A cysteine set among nonpolar helical side chains is the most distinctive residue of this site on the target, a BTB domain-containing protein. The binder is a 64-residue minibinder. All structures and all changes in binding described here come from computation, and none has been checked by experiment.

Target sequence: MIPNGYLLFEDESLLDSTVAKMNALRKSGQFCDVRLQVCGHELMAHRAVLACCSPYLFEIFNSDIEPHGVSHVTFDDLDPEAVEILLNYAYTAQLKADKELVKDVYTAAKRLKMERVKLHSESTTNDC

Starting binder: SKSKAEIISEIEPFFARLYRVLARRVERWARESGASDDEIEDYKEKLFKLLMDLYPLVLRQLFN

Predicted structure:
């Protein structure tokens, strides 16, 4: 349900103050060891946090040989703002997206195998 | 103001807490995907390695 023109989903299973503190580091680019290239935009993050909510990224990070310890992952088919929304979710447990981005967020979540977001989208879409 | 040893003593407990939280998340999705106990332990070791690869980057940025 999108009652106020945006999606809001709070995933209490991911709520943790230690991981939430990492979000400030992510936004300031501190200690980031992965660069996500999304349709020409660059997003920085921490591999361990992403791996724990994306089995897709978990496999990539554990199969890569990384110069200087920084992983590079490219997505030519995802919206950069949608991916940023999912990064905030991975760190803070809160998924908040304007109505115009909801489809793109669900597409990115499916691509990344973020099942809790994918299941929420199926419930919301089916129960409109 | 803080010595190098004091900074390190604060970072290590943070990493330990972070590993504990993240390892439970990996275990949960792995069990939901049907992973065996041996596979889950392997996944948690791989997560530990990701965190330990981050540790030198943190030290370099804090002390350089």
């Amino acid at each position: 349900m999108i009652p106020n023109g945006y999606l809001l989903f709070e995933d209490e299973s991911l709520l943790d103050s230690t991981v939430a503190k990492m979000n400030a580091l992510r936004k300031s680019g501190q200690f980031c060891d992965v660069r996500l290239q999304v349709c020409g935009h660059e997003l920085m993050a921490h591999r361990a946090v992403l791996a724990c909510c994306s089995p897709y990224l978990f496999e990539i990070f554990n199969s890569d040989i990384e110069p200087h310890g920084v992983s590079h992952v490219t997505f030519d088919d995802l919206d950069p703002e949608a991916v940023e929304i999912l990064l905030n979710y991975a760190y803070t447990a809160q998924l908040k997206a304007d109505k115009e981005l909801v489809k793109d967020v669900y597409t990115a979540a499916k691509r990344l195998k973020m099942e809790r977001v994918k299941l929420h989208s199926e419930s919301t879409t089916n129960d409109c | 103001s803080k010595s190098k040893a004091e900074i390190i003593s604060e970072i290590e407990p943070f990493f330990a807490r972070l590993y504990r939280v993240l390892a439970r998340r990996v275990e949960r999705w792995a069990r939901e995907s049907g992973a065996s106990d041996d596979e889950i332990e392997d996944y948690k070791e791989k997560l530990f390695k990701l965190l330990m690869d981050l540790y030198p980057l943190v030290l370099r940025q804090l002390f350089n």

Binder helix 1 surrounds that cysteine, target C52, with L22, R25, V26 and W29, while its F14 and L18 cover target T18 and M22. Helix 2 runs past target F58, A48, R47 and F31. Each design derives from the best so far, the incumbent, which is initially the starting binder.

The R17N/L62F variant is predicted to bind about as strongly as the incumbent. Asparagine turns a glancing contact with target T18 into a hydrogen bond, while position 62 loses its marginal contact with target F31. Neither mutation is kept.

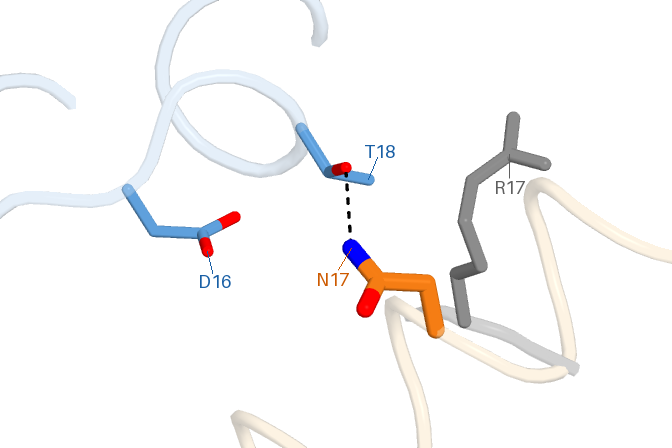
Binder R17N near target D16 and T18, with the old side chain gray, the new one orange and target residues blue. Throughout, dashed lines are the polar contacts of just the one model drawn; a bond that most other predictions lack is treated as absent in the text.

With V26N and L57V, the modelled binder underperforms the incumbent. Binder V26 rests against target C52 and F58, whereas asparagine only grazes them, and binder W29 loses its hydrogen bond to the target C52 backbone. Position 57 makes little contact either way, so a polar amide on a nonpolar patch is the likelier cause.

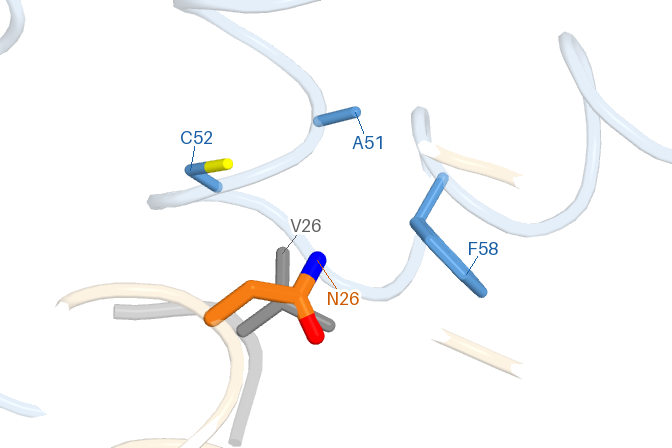
Binder V26N beside target A51, C52 and F58.

Relative to the incumbent, Y43M with L50E greatly lowers predicted affinity. Methionine still meets target F58, but glutamate gives up the packing of binder L50 against target R47, A48 and F61. It lies near the like charge of target D33 and pairs with target R47, which loses its salt bridge to binder D53.

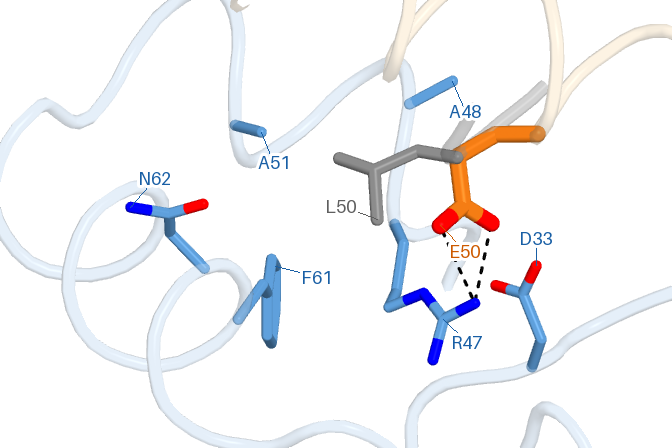
Binder L50E among target D33, R47, A48 and F61.

The L18V/Y43L variant is expected to bind less strongly than the incumbent. The shorter valine reaches target M22 but no longer T18, while leucine at 43 preserves contact with target F58. Lost reach at 18 plausibly contributes.

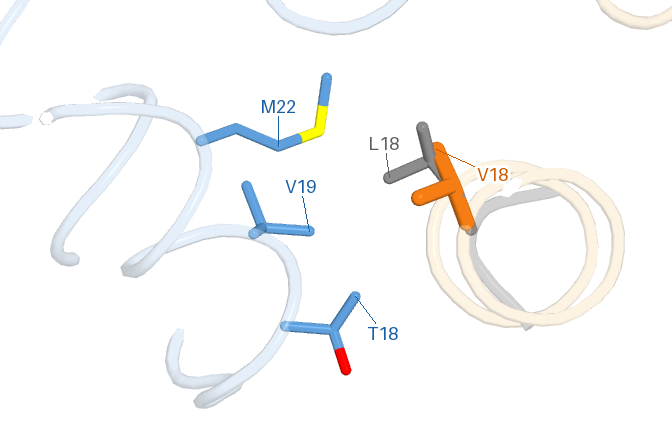
Binder L18V facing target T18, V19 and M22.

Carrying V21A, Y43K and E45R, the binder is predicted to outperform the incumbent. Lysine keeps the contact with target F58 and adds a salt bridge to target E59, a good match for a hydrocarbon stem with a charged tip. Alanine still touches target D16, which now pairs with binder R24, and binder R28 gains a hydrogen bond to the target S13 backbone. Position 45 makes no lasting contact. Credit cannot be divided, and all three mutations pass into the new incumbent.

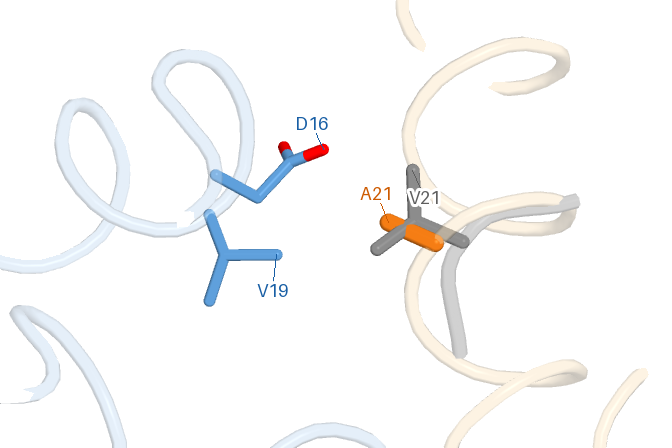
Binder V21A near target D16 and V19.

Against this baseline, L18Y, R25W and K46S sharply lower computed affinity. In the incumbent, binder L18 covers target T18, V19 and M22, binder R25 hydrogen bonds to the target backbone at L14 and A90, and binder K46 lies on target F58 and N62. The variant cannot be placed reliably, so crowding by the new rings is only a conjecture.

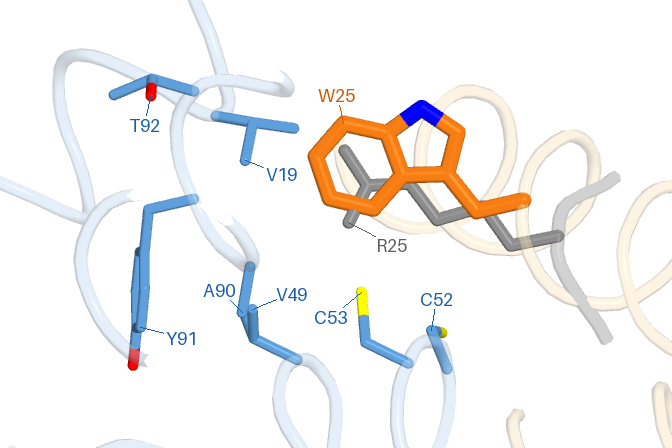
Binder R25W with target V19, C52 and A90.

The L50K/V58L variant is predicted to bind far less strongly than the incumbent. Position 58 stays on target F31. Lysine hydrogen bonds to the target F61 backbone, but forfeits leucine's packing and brings positive charge close to target R47. Both charges have now fared poorly at 50, suggesting that nonpolar contact matters there.

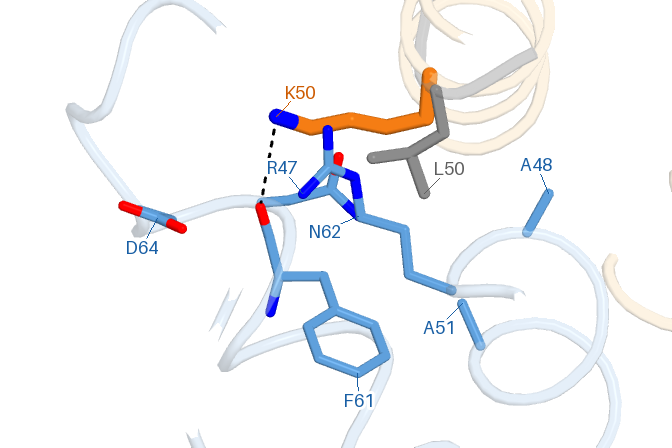
Binder L50K among target R47, A48 and F61.

With R17S and Q61E, the modelled binder performs like the incumbent, which stays. Serine touches target T18 and adds a hydrogen bond to it, and glutamate lies against target F31 as glutamine does. Again, that hydrogen bond brings no evident gain.

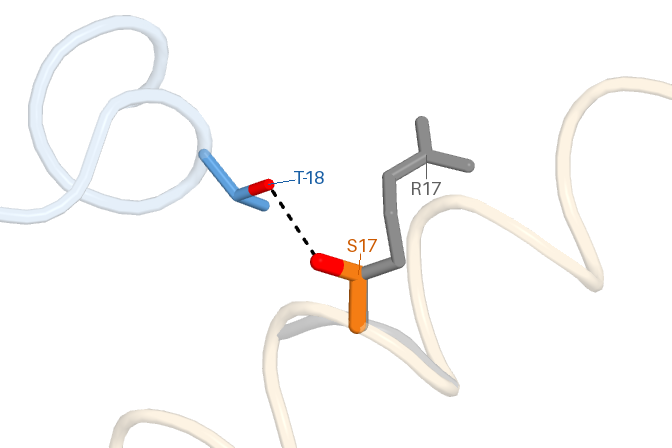
Binder R17S beside target T18.

Together, F14N and W29V drop predicted affinity far below baseline. Binder F14 covers target T18, K21 and M22, and asparagine holds none of them. Binder W29 lies on target P55 and F58 and bonds to the C52 backbone, whereas valine merely brushes that cysteine. The loss of either aromatic side chain could be responsible.

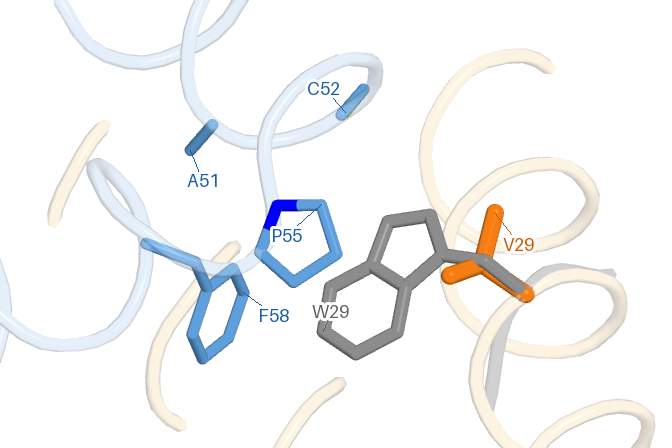
Binder W29V near target C52, P55 and F58.

The L22P/V26M variant is expected to bind much more weakly than the incumbent. The original residues together cover target A48, V49, C52 and F58, and no dependable pose emerges for their replacements. Proline, which lacks a backbone amide hydrogen, probably disrupts helix 1, although methionine may also contribute.

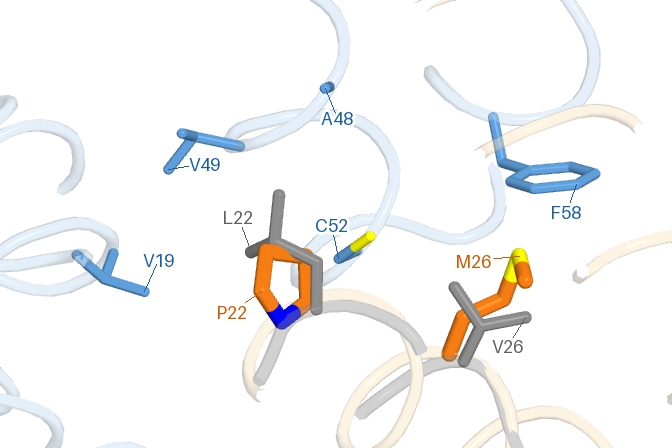
Binder L22P and V26M, overlaid on the incumbent's pose, with target A48, V49, C52 and F58.

Bearing L57M and Q61F, the binder is computed to match the incumbent. Both positions lean on target F31 before and after, so this edge appears tolerant of different side chains. Neither mutation is retained.

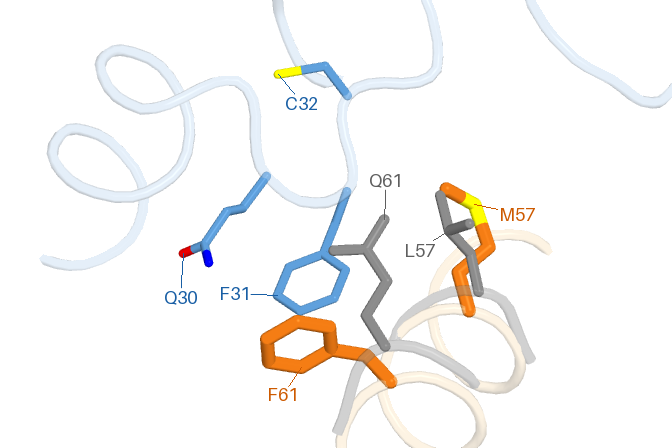
Binder L57M and Q61F around target Q30, F31 and C32.

Compared with the incumbent, F14N, L18K and L22A severely reduce predicted affinity. They remove a nonpolar stripe of helix 1 that spans the target from T18 and M22 to V49 and C52. The variant has no trustworthy placement, so the loss cannot be traced to individual contacts.

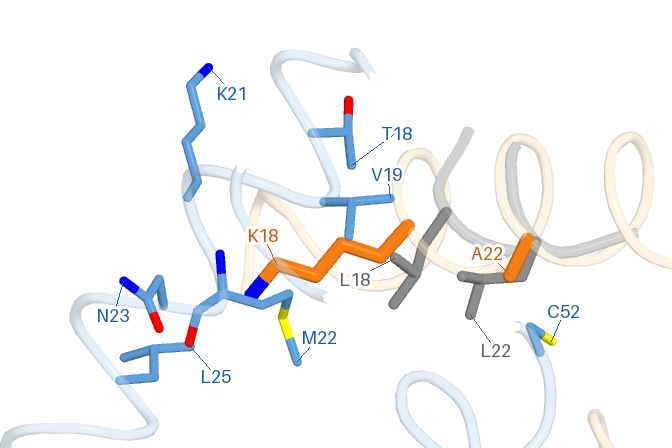
Binder L22A and L18K, overlaid on the incumbent's pose, with target T18, V19, M22 and C52.

The R17L/P56D variant is predicted to bind far more strongly than the incumbent. Leucine keeps arginine's contact with target T18 and adds target L14. Nearby, binder A21 shifts from target D16 to L15, and binder R20 and R24 pair with target E10. Binder R24 gives up target D16, and binder R25 its bond to the target L14 backbone. Position 56 has no stable target contact, but removing proline may steady helix 2. Either mutation could account for the gain, and both enter the new incumbent.

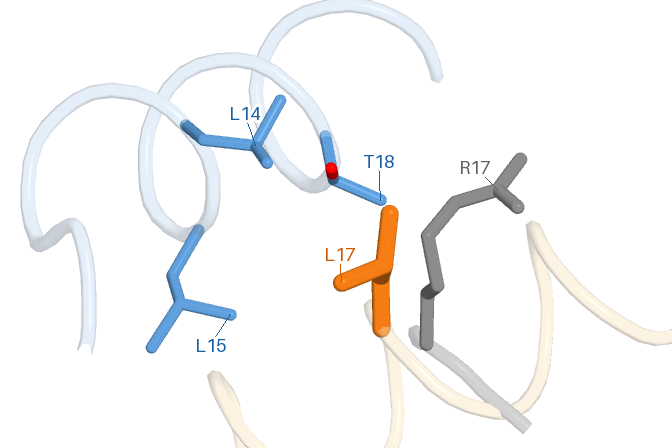
Binder R17L beside target L14, L15 and T18.

With L22R and W29K, the modelled binder falls far short of this incumbent. Binder L22 sits among target V19, A48, V49 and C52, and binder W29 covers target P55 and F58. No reliable pose is obtained, but charges presumably suit these nonpolar surfaces poorly.

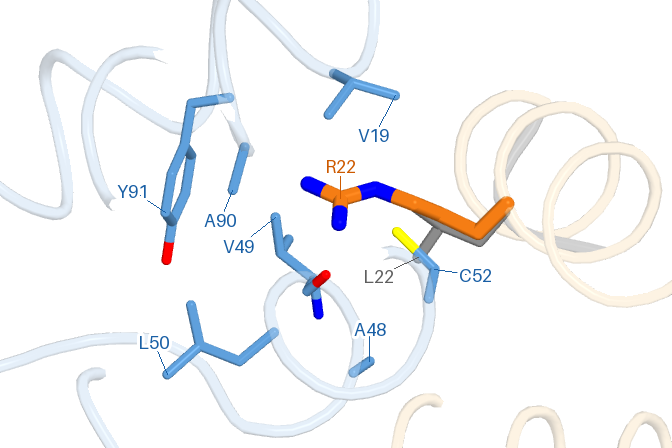
Binder L22R, overlaid on the incumbent's pose, with target V19, A48, V49 and C52.

Taking the incumbent as baseline, L18V with K43W lowers expected affinity. Valine retains target M22 but loses T18 and V19, echoing the earlier L18V design. Tryptophan keeps target F58 but cannot form the salt bridge to target E59. Both losses may count.

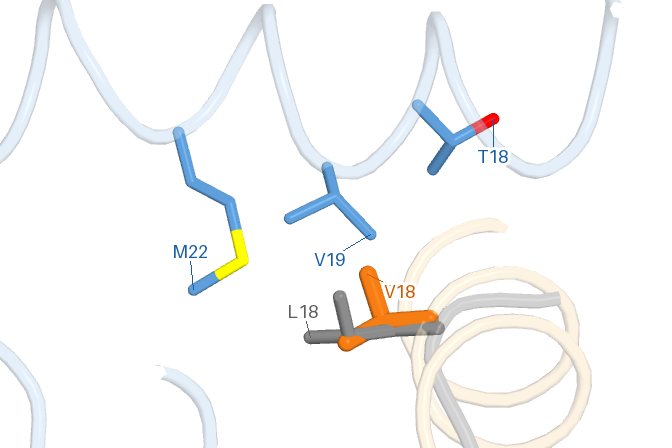
Binder L18V with target T18, V19 and M22.

The L17M/R25V variant is predicted to bind about as well as the incumbent and is not adopted. Methionine keeps target T18 but not L14. Valine touches target L14 and C52, without arginine's salt bridge to target D16 or its bond to the A90 backbone. The salt bridges to target E10 also vanish, and the contacts do not clearly explain why so much loss is tolerated.

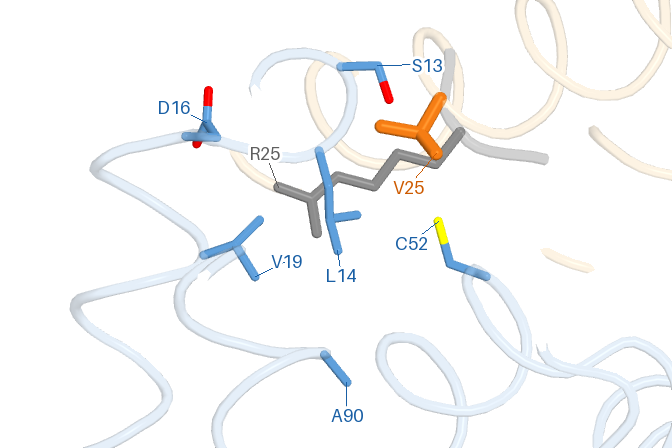
Binder R25V among target L14, D16, C52 and A90.

Carrying F14K, V26Y and K43Y, the binder is computed to underperform the incumbent. Lysine abandons the patch around target M22, and tyrosine at 26 keeps target C52 but not F58. Tyrosine at 43 exchanges the salt bridge with target E59 for a hydrogen bond to the target A51 backbone. As in the V26N design, binder W29 loses its bond to target C52.

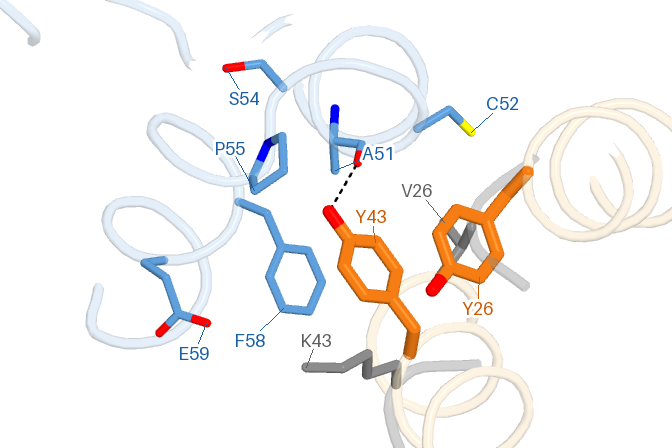
Binder K43Y and V26Y near target A51, C52, F58 and E59.

Relative to the incumbent, L22H, L51V and D53E lower predicted affinity. Histidine holds target V49 and C52 but loses V19 and A48, and neighbouring helix 1 contacts thin out. Position 51 still only skims target A48, and glutamate preserves the salt bridge to target R47, making histidine the likeliest cause.

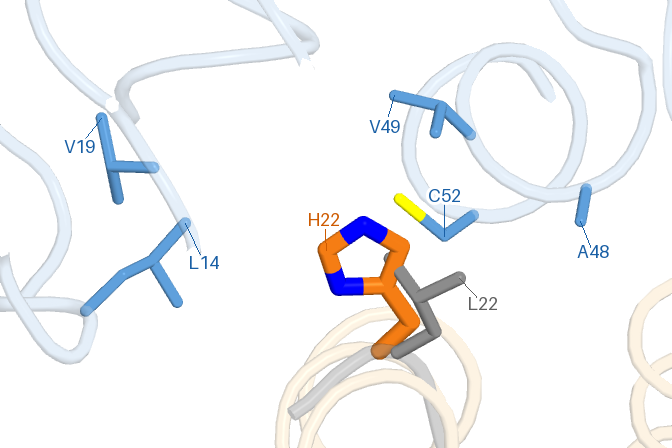
Binder L22H among target V19, A48, V49 and C52.

The best design overall carries R17L, V21A, Y43K, E45R and P56D. It is predicted to bind far better than the starting binder, with a confidently modelled interface.

Final binder: SKSKAEIISEIEPFFALLYRALARRVERWARESGASDDEIEDKKRKLFKLLMDLYDLVLRQLFN

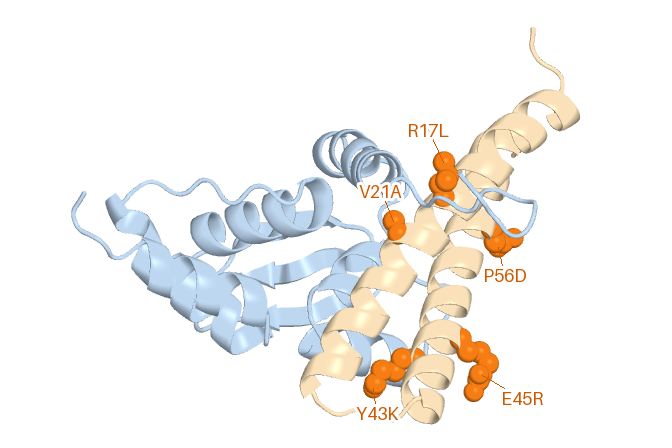
The final complex, with the target pale blue, the binder pale orange and side chains that differ from the start as orange spheres.

For this target, the predictions favor a nonpolar core: binder F14 and L18 over target T18 and M22, binder L22 and V26 around target C52, binder W29 on target P55 and F58, and binder L50 against target A48 and F61. At the rim they favor leucine or methionine at binder position 17 and a lysine at 43 that reaches both target F58 and E59, with an acid at 53 retained opposite target R47. Binder positions 57, 61 and 62 appear permissive, and 25 accepts valine in the combination tried. Because mutations always come in groups, each preference is an inference. The predictions argue against charge at binder positions 22 or 50, polar residues at 14, 22 or 26, shorter side chains at 18 or 29, and proline within helix 1.